# A helical minibinder against a Sulfurovum DUF507 protein

The starting design is an 80-residue, three-helix minibinder. Its first helix lies along an aromatic stretch of the target, a DUF507 domain-containing protein from Sulfurovum sp. The second meets a largely aliphatic surface, and the third rests against a helix and loop near the target's N terminus.

Target: MLDANYDEIELQQVKERELFFMIKKRLAPEFGVIMNYDDRYNDVSHSILDELYENYLLEYKVNENQVRNIIFKAFKAFADAYDKMDDTVYEKIKRMKKEYIPGSVEYELIYERLYEEELRKRGML

Starting binder: MSRRLYLMALGAAKAVVEKLKEKVGITNPNGTSEAETTEEKLEVILKILIGHQSDPRYDAFEDKADEEFAEILKKEKKKK

Predicted complex (target, then binder):
């Protein structure tokens, strides 16, 4: 089944992805950005904790890293749930009698309405 | 910003506040009410999340990375 052209194309794609990653890894410090999503959310969690503390909105007697980790885990759990809600809303739209065309204004309106409904059902609003 | 991104940010902020409320050893300062503290926490977290979503450094970073990648691919095509 595998032929030389298929293997060669696959190797080229791997090399291109590695090159793109190496370019980004070099550039990221220059722009002050964080590439890894977990590291980005961890950094955001640090900022959240600092602002809450500086605004006298919480006190804690546990280790600061434990508090930051609580914030980080809440973000990660929400992001995972958010992805699953997209699948749910998409399936609901597919099953409706009226056909909605992806990218249309009508599709966007029904998508947002159903999405908000799912958030309310799950207690995430 | 879009309504969907706003709802995502609000939901995430609420999730953080709820998790902080659950943990032993994390308290509200000086006996402030949960209702007052919750709204203020949400405002702080939302501001940070919205600022993160709107951070132009990430757009500039992606543009530069795309530019350099395209330049390297052009050089490779010009090699014999």

All structures and binding outcomes here come from prediction rather than measurement. Each round modifies the best design so far and is compared with it; substituted residues are always the binder's.

## The connecting loop and the flanking contacts

Round 1 alters the binder by p.Ile26Leu/p.His52Asp, at residues touching target Val67 and Val44, respectively. Its predicted grip loosens. Leu26 moves to target Leu58, while Asp52 adds a salt bridge to target Arg40. Losing Val67 may outweigh the new charge pair, though neither substitution is tested alone.

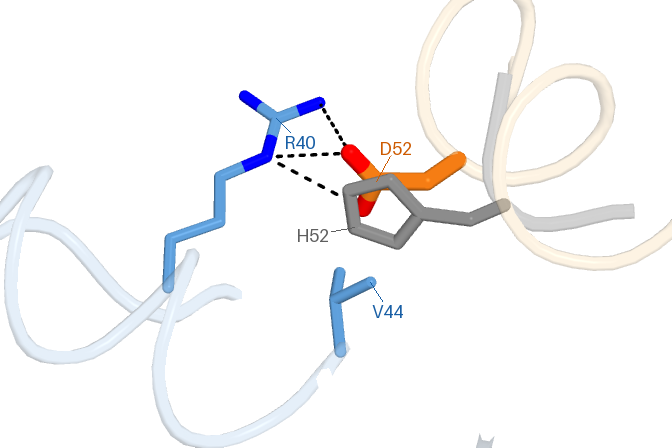
p.His52Asp beside target Arg40 and Val44, with the old side chain gray, the new one orange and target residues blue. Each close-up shows one of several predicted models, with close polar atoms joined by dashes; the description keeps to bonds found in a majority of the models.

Round 2 is p.Arg4Lys/p.Asn30Lys. Arg4 engages target Tyr82, Asp86 and Tyr111, while Asn30 grazes Glu59. Predicted binding parallels the starting design. Lys4 keeps the positive charge and all these partners, and Lys30 reaches target Tyr56 without evident benefit.

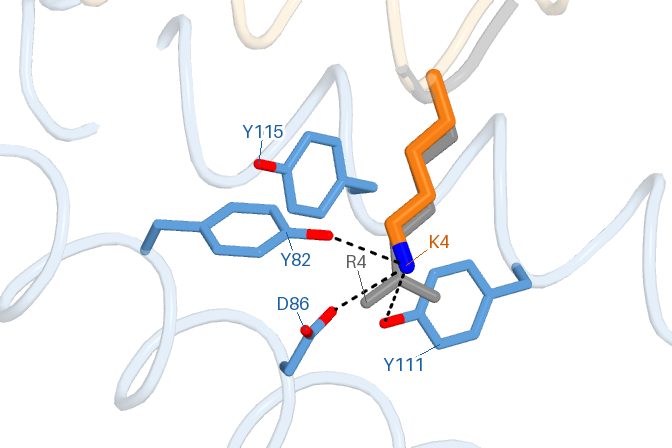
p.Arg4Lys with target Tyr82, Asp86 and Tyr111.

In round 3, p.Glu40His/p.Leu73Tyr replaces residues resting on target Leu57 and brushing Glu16. The modelled complex is less stable. His40 keeps Leu57 and Tyr73 only skims the surface. Binder Pro29 loses target Tyr56, but the contacts offer no clear explanation.

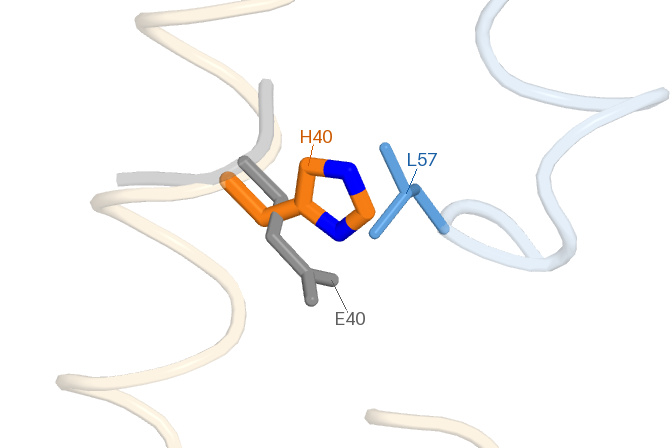
p.Glu40His beside target Leu57.

Round 4 brings p.Lys14Arg/p.Glu40Lys, where the original residues contact target Leu125 and Leu57. The predicted grip is unchanged. Both contacts survive, suggesting that the sign of the charge at position 40 matters little.

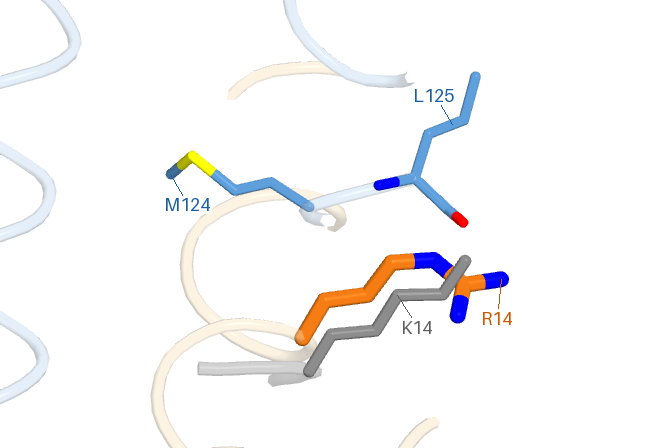
p.Lys14Arg beside target Met124 and Leu125.

Round 5, p.Arg4Ala/p.Lys64Arg, changes the partner of target Asp86 and a lysine lying on target Leu27 and Phe31. Computed binding matches the starting design. Arg64 packs as before, but Ala4 gives up the salt bridge and hydrogen bond, so these appear dispensable.

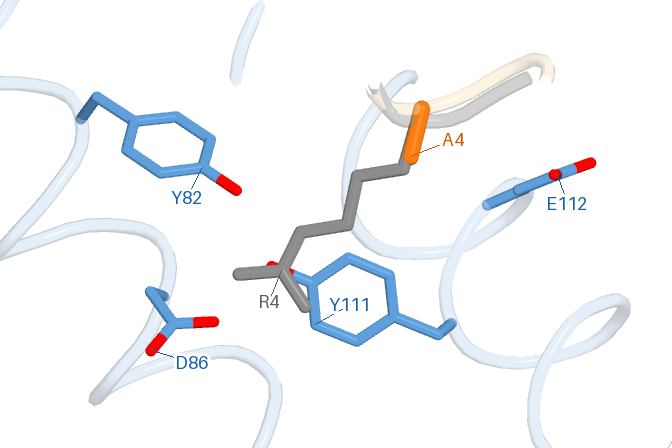
p.Arg4Ala with target Tyr82, Asp86 and Tyr111.

## The third helix and the hydrophobic surfaces

Round 6 introduces p.Phe61Lys/p.Phe69Arg. Phe61 nestles among target Lys24, Leu27, Ala28, Phe31 and Val33; Phe69 covers Glu16, Leu19, Phe20 and Ile23. The complex is predicted to be less stable. The binder shifts, both sets of contacts vanish, and Arg69 approaches the like-charged target Lys25. Charged groups probably cannot replace rings on these mostly nonpolar patches.

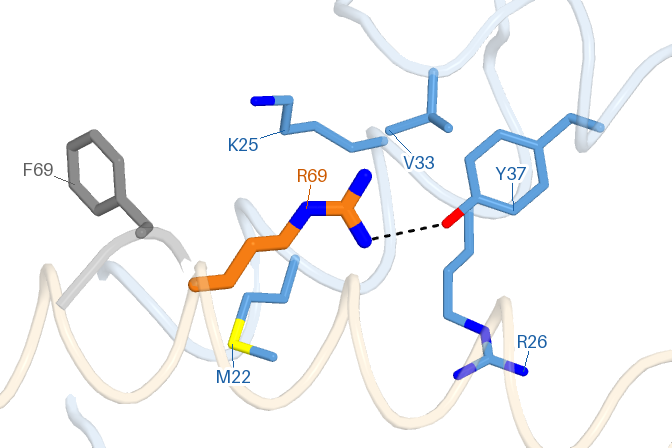
p.Phe69Arg near target Lys25 and Tyr37, with the old binder overlaid on the new pose.

In round 7, p.Ala12Ile/p.Leu20Met enlarges an alanine against target Phe75 and Phe78 and replaces a leucine loosely facing an aliphatic cluster. The modelled grip stays as it was. Ile12 retains only Phe75 while Met20 settles against target Leu52 and Leu58, perhaps an even trade.

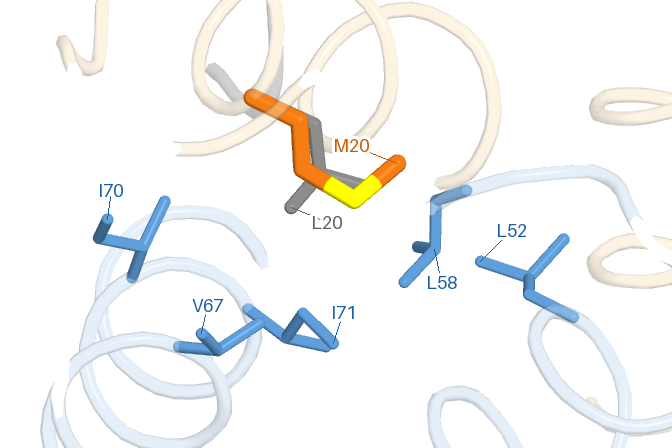
p.Leu20Met among target Leu52, Leu58, Val67, Ile70 and Ile71.

Round 8 is p.Arg57Lys/p.Asp66Glu. Arg57 hydrogen-bonds to the backbone of target Gly32, and Asp66 grazes Phe20. Predicted binding is comparable to the starting design. Lys57 preserves the bond and Glu66 leans on Phe20, although binder Tyr58 loses its bond to target Ile34.

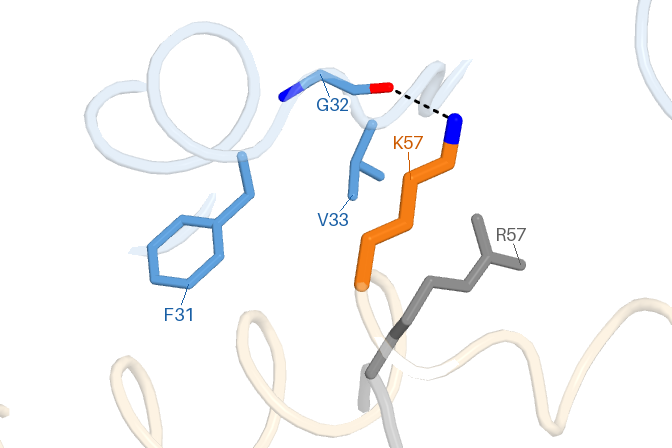
p.Arg57Lys beside target Phe31, Gly32 and Val33, with the old binder overlaid on the new pose.

Round 9, p.Phe61His/p.Glu62Asp, changes the ring beside target Phe31 and the acid paired with target Lys24. The computed complex is about equally stable. His61 keeps the packing, adds target Met35 and hydrogen-bonds to the Lys24 backbone, while Asp62 maintains the salt bridge. A flat ring seems sufficient here, even a polar one.

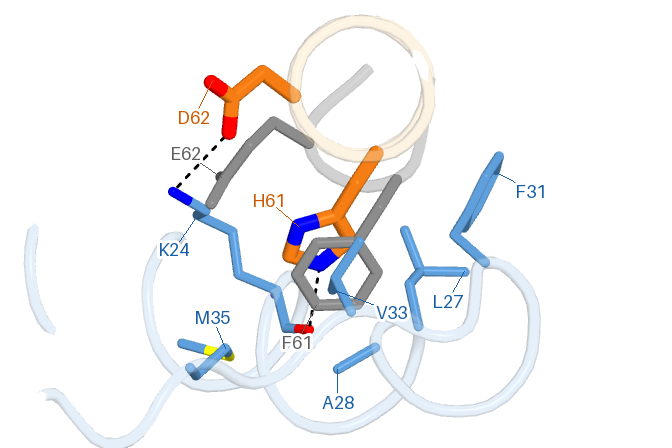
p.Phe61His/p.Glu62Asp with target Lys24, Leu27, Phe31 and Met35.

Round 10 applies p.Leu20Tyr/p.Phe61Gln to the loosely seated leucine and that same ring. The predicted grip loosens sharply. Tyr20 touches target Leu58, but Gln61 finds no lasting partner, and binder Arg57 and Tyr58 release the target loop. As in round 6, losing the ring is the likely cause, though the bulky tyrosine may contribute.

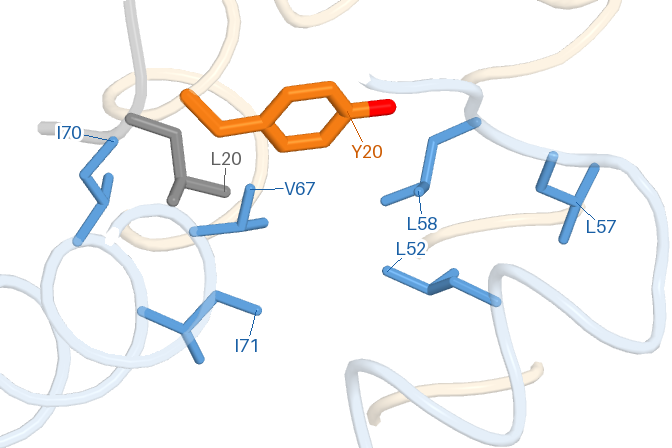
p.Leu20Tyr among target Leu52, Leu58, Val67 and Ile71.

## The target's loops and the interface rim

Round 11 is p.Thr27Met/p.Tyr58Thr. Thr27 pairs backbone to backbone with target Glu59; Tyr58 lies on target Val33 and Arg40 and bonds to Ile34. The variant is predicted to underperform the starting design. Met27 merely rests on Glu59, and Thr58 hardly reaches Val33. Either the lost backbone pairing or the missing ring could be responsible.

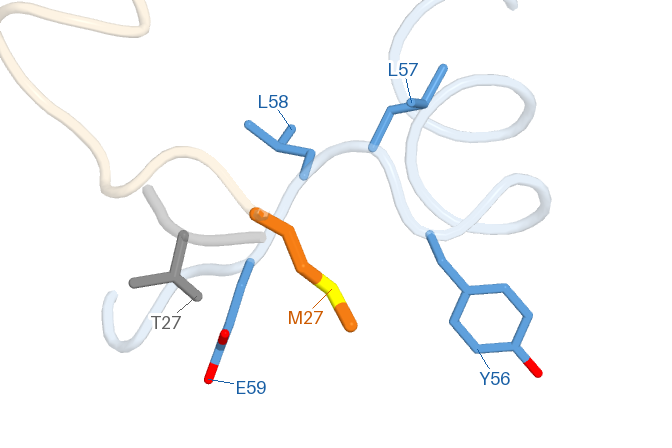
p.Thr27Met beside target Tyr56 through Glu59, with the old binder overlaid on the new pose.

In round 12, p.Arg4Tyr/p.Lys64Arg revisits the residues facing target Asp86 and Phe31. Modelled stability is unchanged. Arg64 again packs like lysine, and Tyr4 hydrogen-bonds to target Tyr82 and Asp86. With lysine, alanine and tyrosine all accepted, position 4 looks permissive.

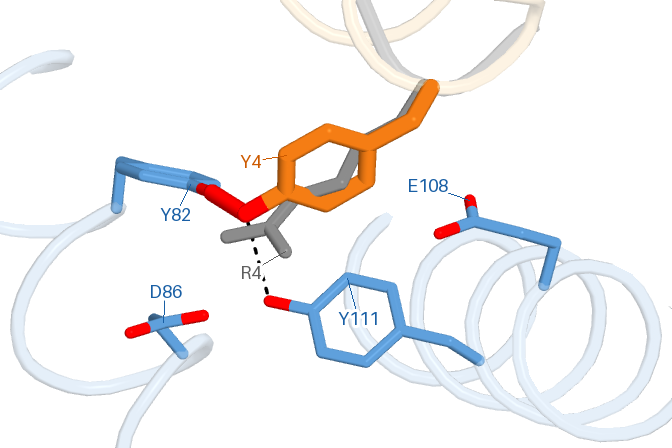
p.Arg4Tyr with target Tyr82, Asp86 and Tyr111.

Round 13 makes p.Glu40Pro/p.Arg57Phe, at the contacts with target Leu57 and Gly32. The computed grip holds steady. Pro40 still meets Leu57, whereas Phe57 only brushes the target loop. The hydrogen bonds to target Gly32 and Ile34 both disappear, so neither seems essential.

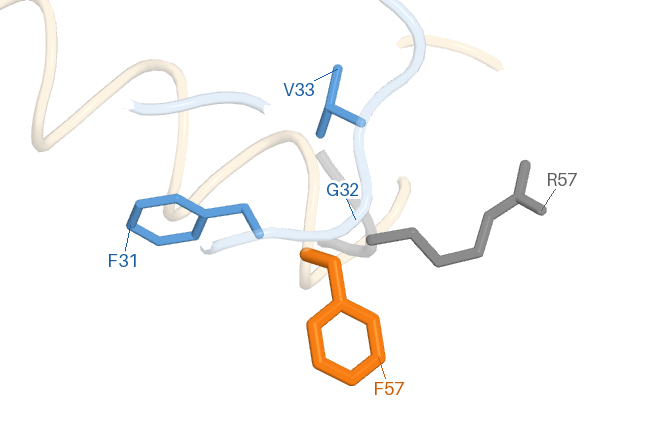
p.Arg57Phe beside target Phe31, Gly32 and Val33.

Round 14, p.Ile26Met/p.Arg57Tyr, replaces the partners of target Val67 and Gly32. Predicted binding falls below the starting design. Tyr57 behaves like the tolerated phenylalanine, while Met26 swaps Val67 for Leu58, as leucine did. Suspicion therefore falls on position 26, where isoleucine's branched shape may fit best.

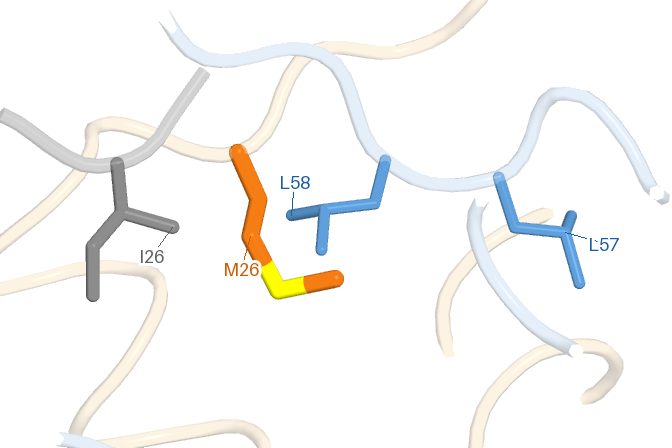
p.Ile26Met beside target Leu57 and Leu58, with the old binder overlaid on the new pose.

## The aromatic faces of the target

Round 15 introduces p.Ala12Tyr/p.Leu73Val, opposite target Phe75 and Phe78 and near Glu16, respectively. The predicted complex is as stable as before. Tyr12 extends to target Ala79 and Val73 loses contact. Position 12 apparently has room for bulk without needing it.

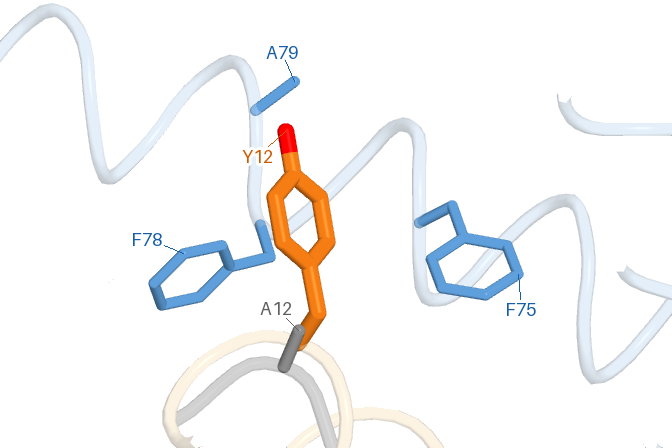
p.Ala12Tyr with target Phe75, Phe78 and Ala79.

Round 16 alters the binder by p.Leu49Val/p.Phe61Trp. Leu49 touches target Phe75, and Phe61 occupies the pocket beside Phe31. The predicted grip tightens, making this the best design so far. Val49 retains Phe75; Trp61 adds target Met35 and a hydrogen bond to the Lys24 backbone. Histidine made those contacts without a gain, so the larger indole surface may be what counts, although valine could share the credit.

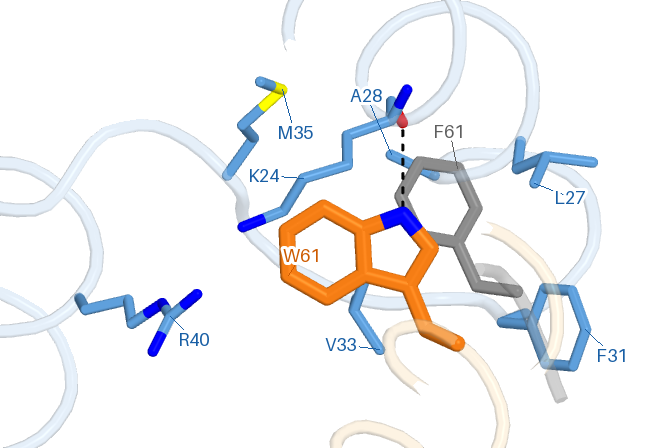
p.Phe61Trp among target Lys24, Leu27, Phe31, Val33 and Met35.

On this background, round 17 adds p.Ala12Leu/p.Val16Ile. Ala12 touches target Phe75 and Phe78, and Val16 touches Ile71 and Phe75. Computed binding parallels the best design so far. Leu12 keeps both rings, but Ile16 loses Phe75 and neighbouring contacts slip, suggesting that the added bulk only redistributes packing.

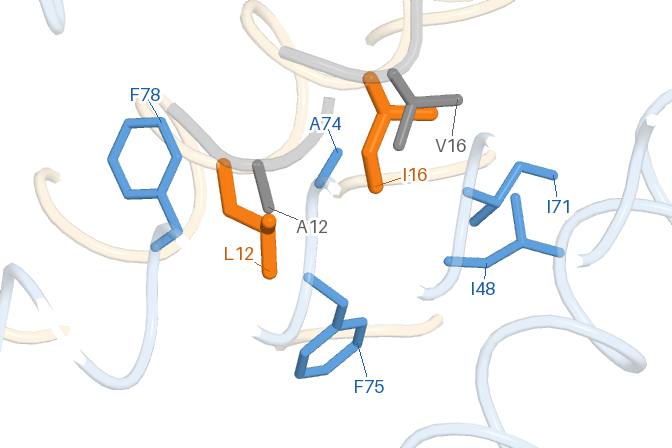
p.Ala12Leu/p.Val16Ile with target Ile71, Phe75 and Phe78.

Round 18 is p.Met8Tyr/p.Lys80Gln. Met8 rests on target Tyr82, while Lys80 has no persistent partner. The modelled complex is more stable, and both substitutions are carried forward. Tyr8 spans target Phe75, Phe78 and Tyr82. Since Gln80 remains unengaged, this aromatic packing is the probable explanation, though it is not tested separately.

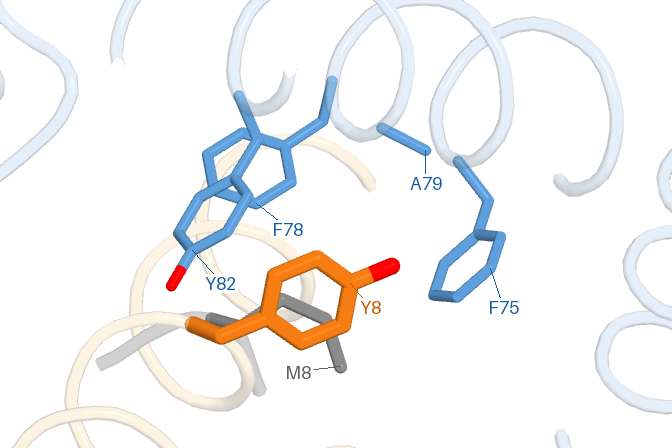
p.Met8Tyr with target Phe75, Phe78 and Tyr82.

Round 19 applies p.Asp66Tyr/p.Leu73Val to residues that now rest on target Phe20 and Glu16. The predicted grip is unchanged, so the round 18 design stays. Tyr66 only grazes Phe20 and Val73 again loses contact; both positions seem peripheral.

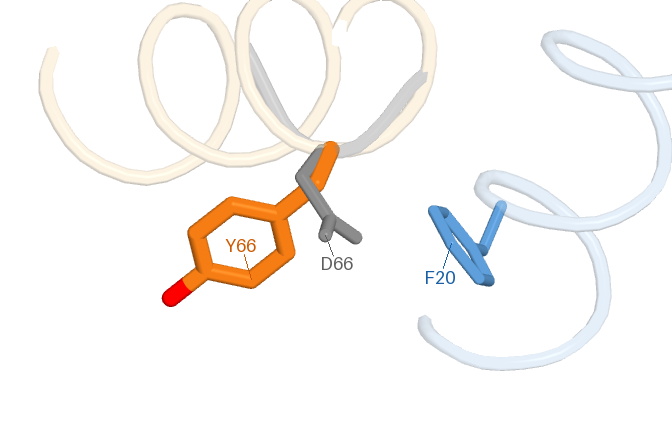
p.Asp66Tyr beside target Phe20.

## What the target wants

The best design overall carries p.Met8Tyr/p.Leu49Val/p.Phe61Trp/p.Lys80Gln. It has a confidently modelled interface and is predicted to bind better than the start.

Final binder: MSRRLYLYALGAAKAVVEKLKEKVGITNPNGTSEAETTEEKLEVILKIVIGHQSDPRYDAWEDKADEEFAEILKKEKKKQ

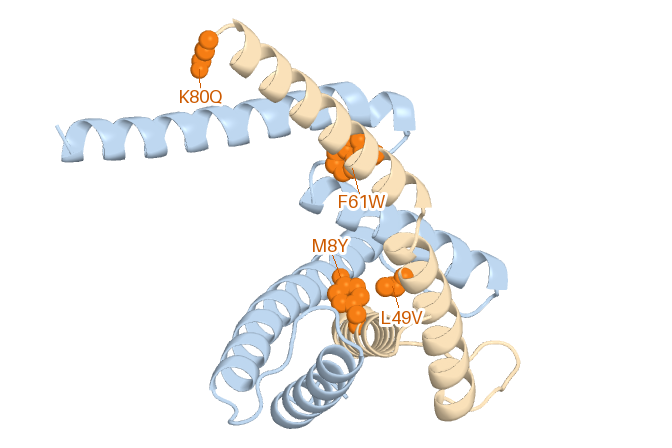
The final complex, with the target pale blue, the binder pale orange and side chains that differ from the start as orange spheres.

The predictions favor large aromatic side chains at two binder positions: tryptophan at 61, in the pocket lined by target Leu27, Phe31, Val33 and Met35, and tyrosine at 8, across target Phe75, Phe78 and Tyr82. Between these patches, binder Val16, Val44, Ile45 and Ile48 supply aliphatic packing. The results also favor keeping binder Ile26, Thr27, Tyr58 and Phe69, although each was changed only alongside another residue, and the loop contacts of the first two are not evident in the final model.

Binder positions 4, 12 and 57 accept varied side chains, and extra contacts there bring no predicted gain. The changes to avoid are flexible polar or charged residues in place of the ring at 61 and, less certainly, a charge at 69, a small residue at 58, or leucine or methionine at 26.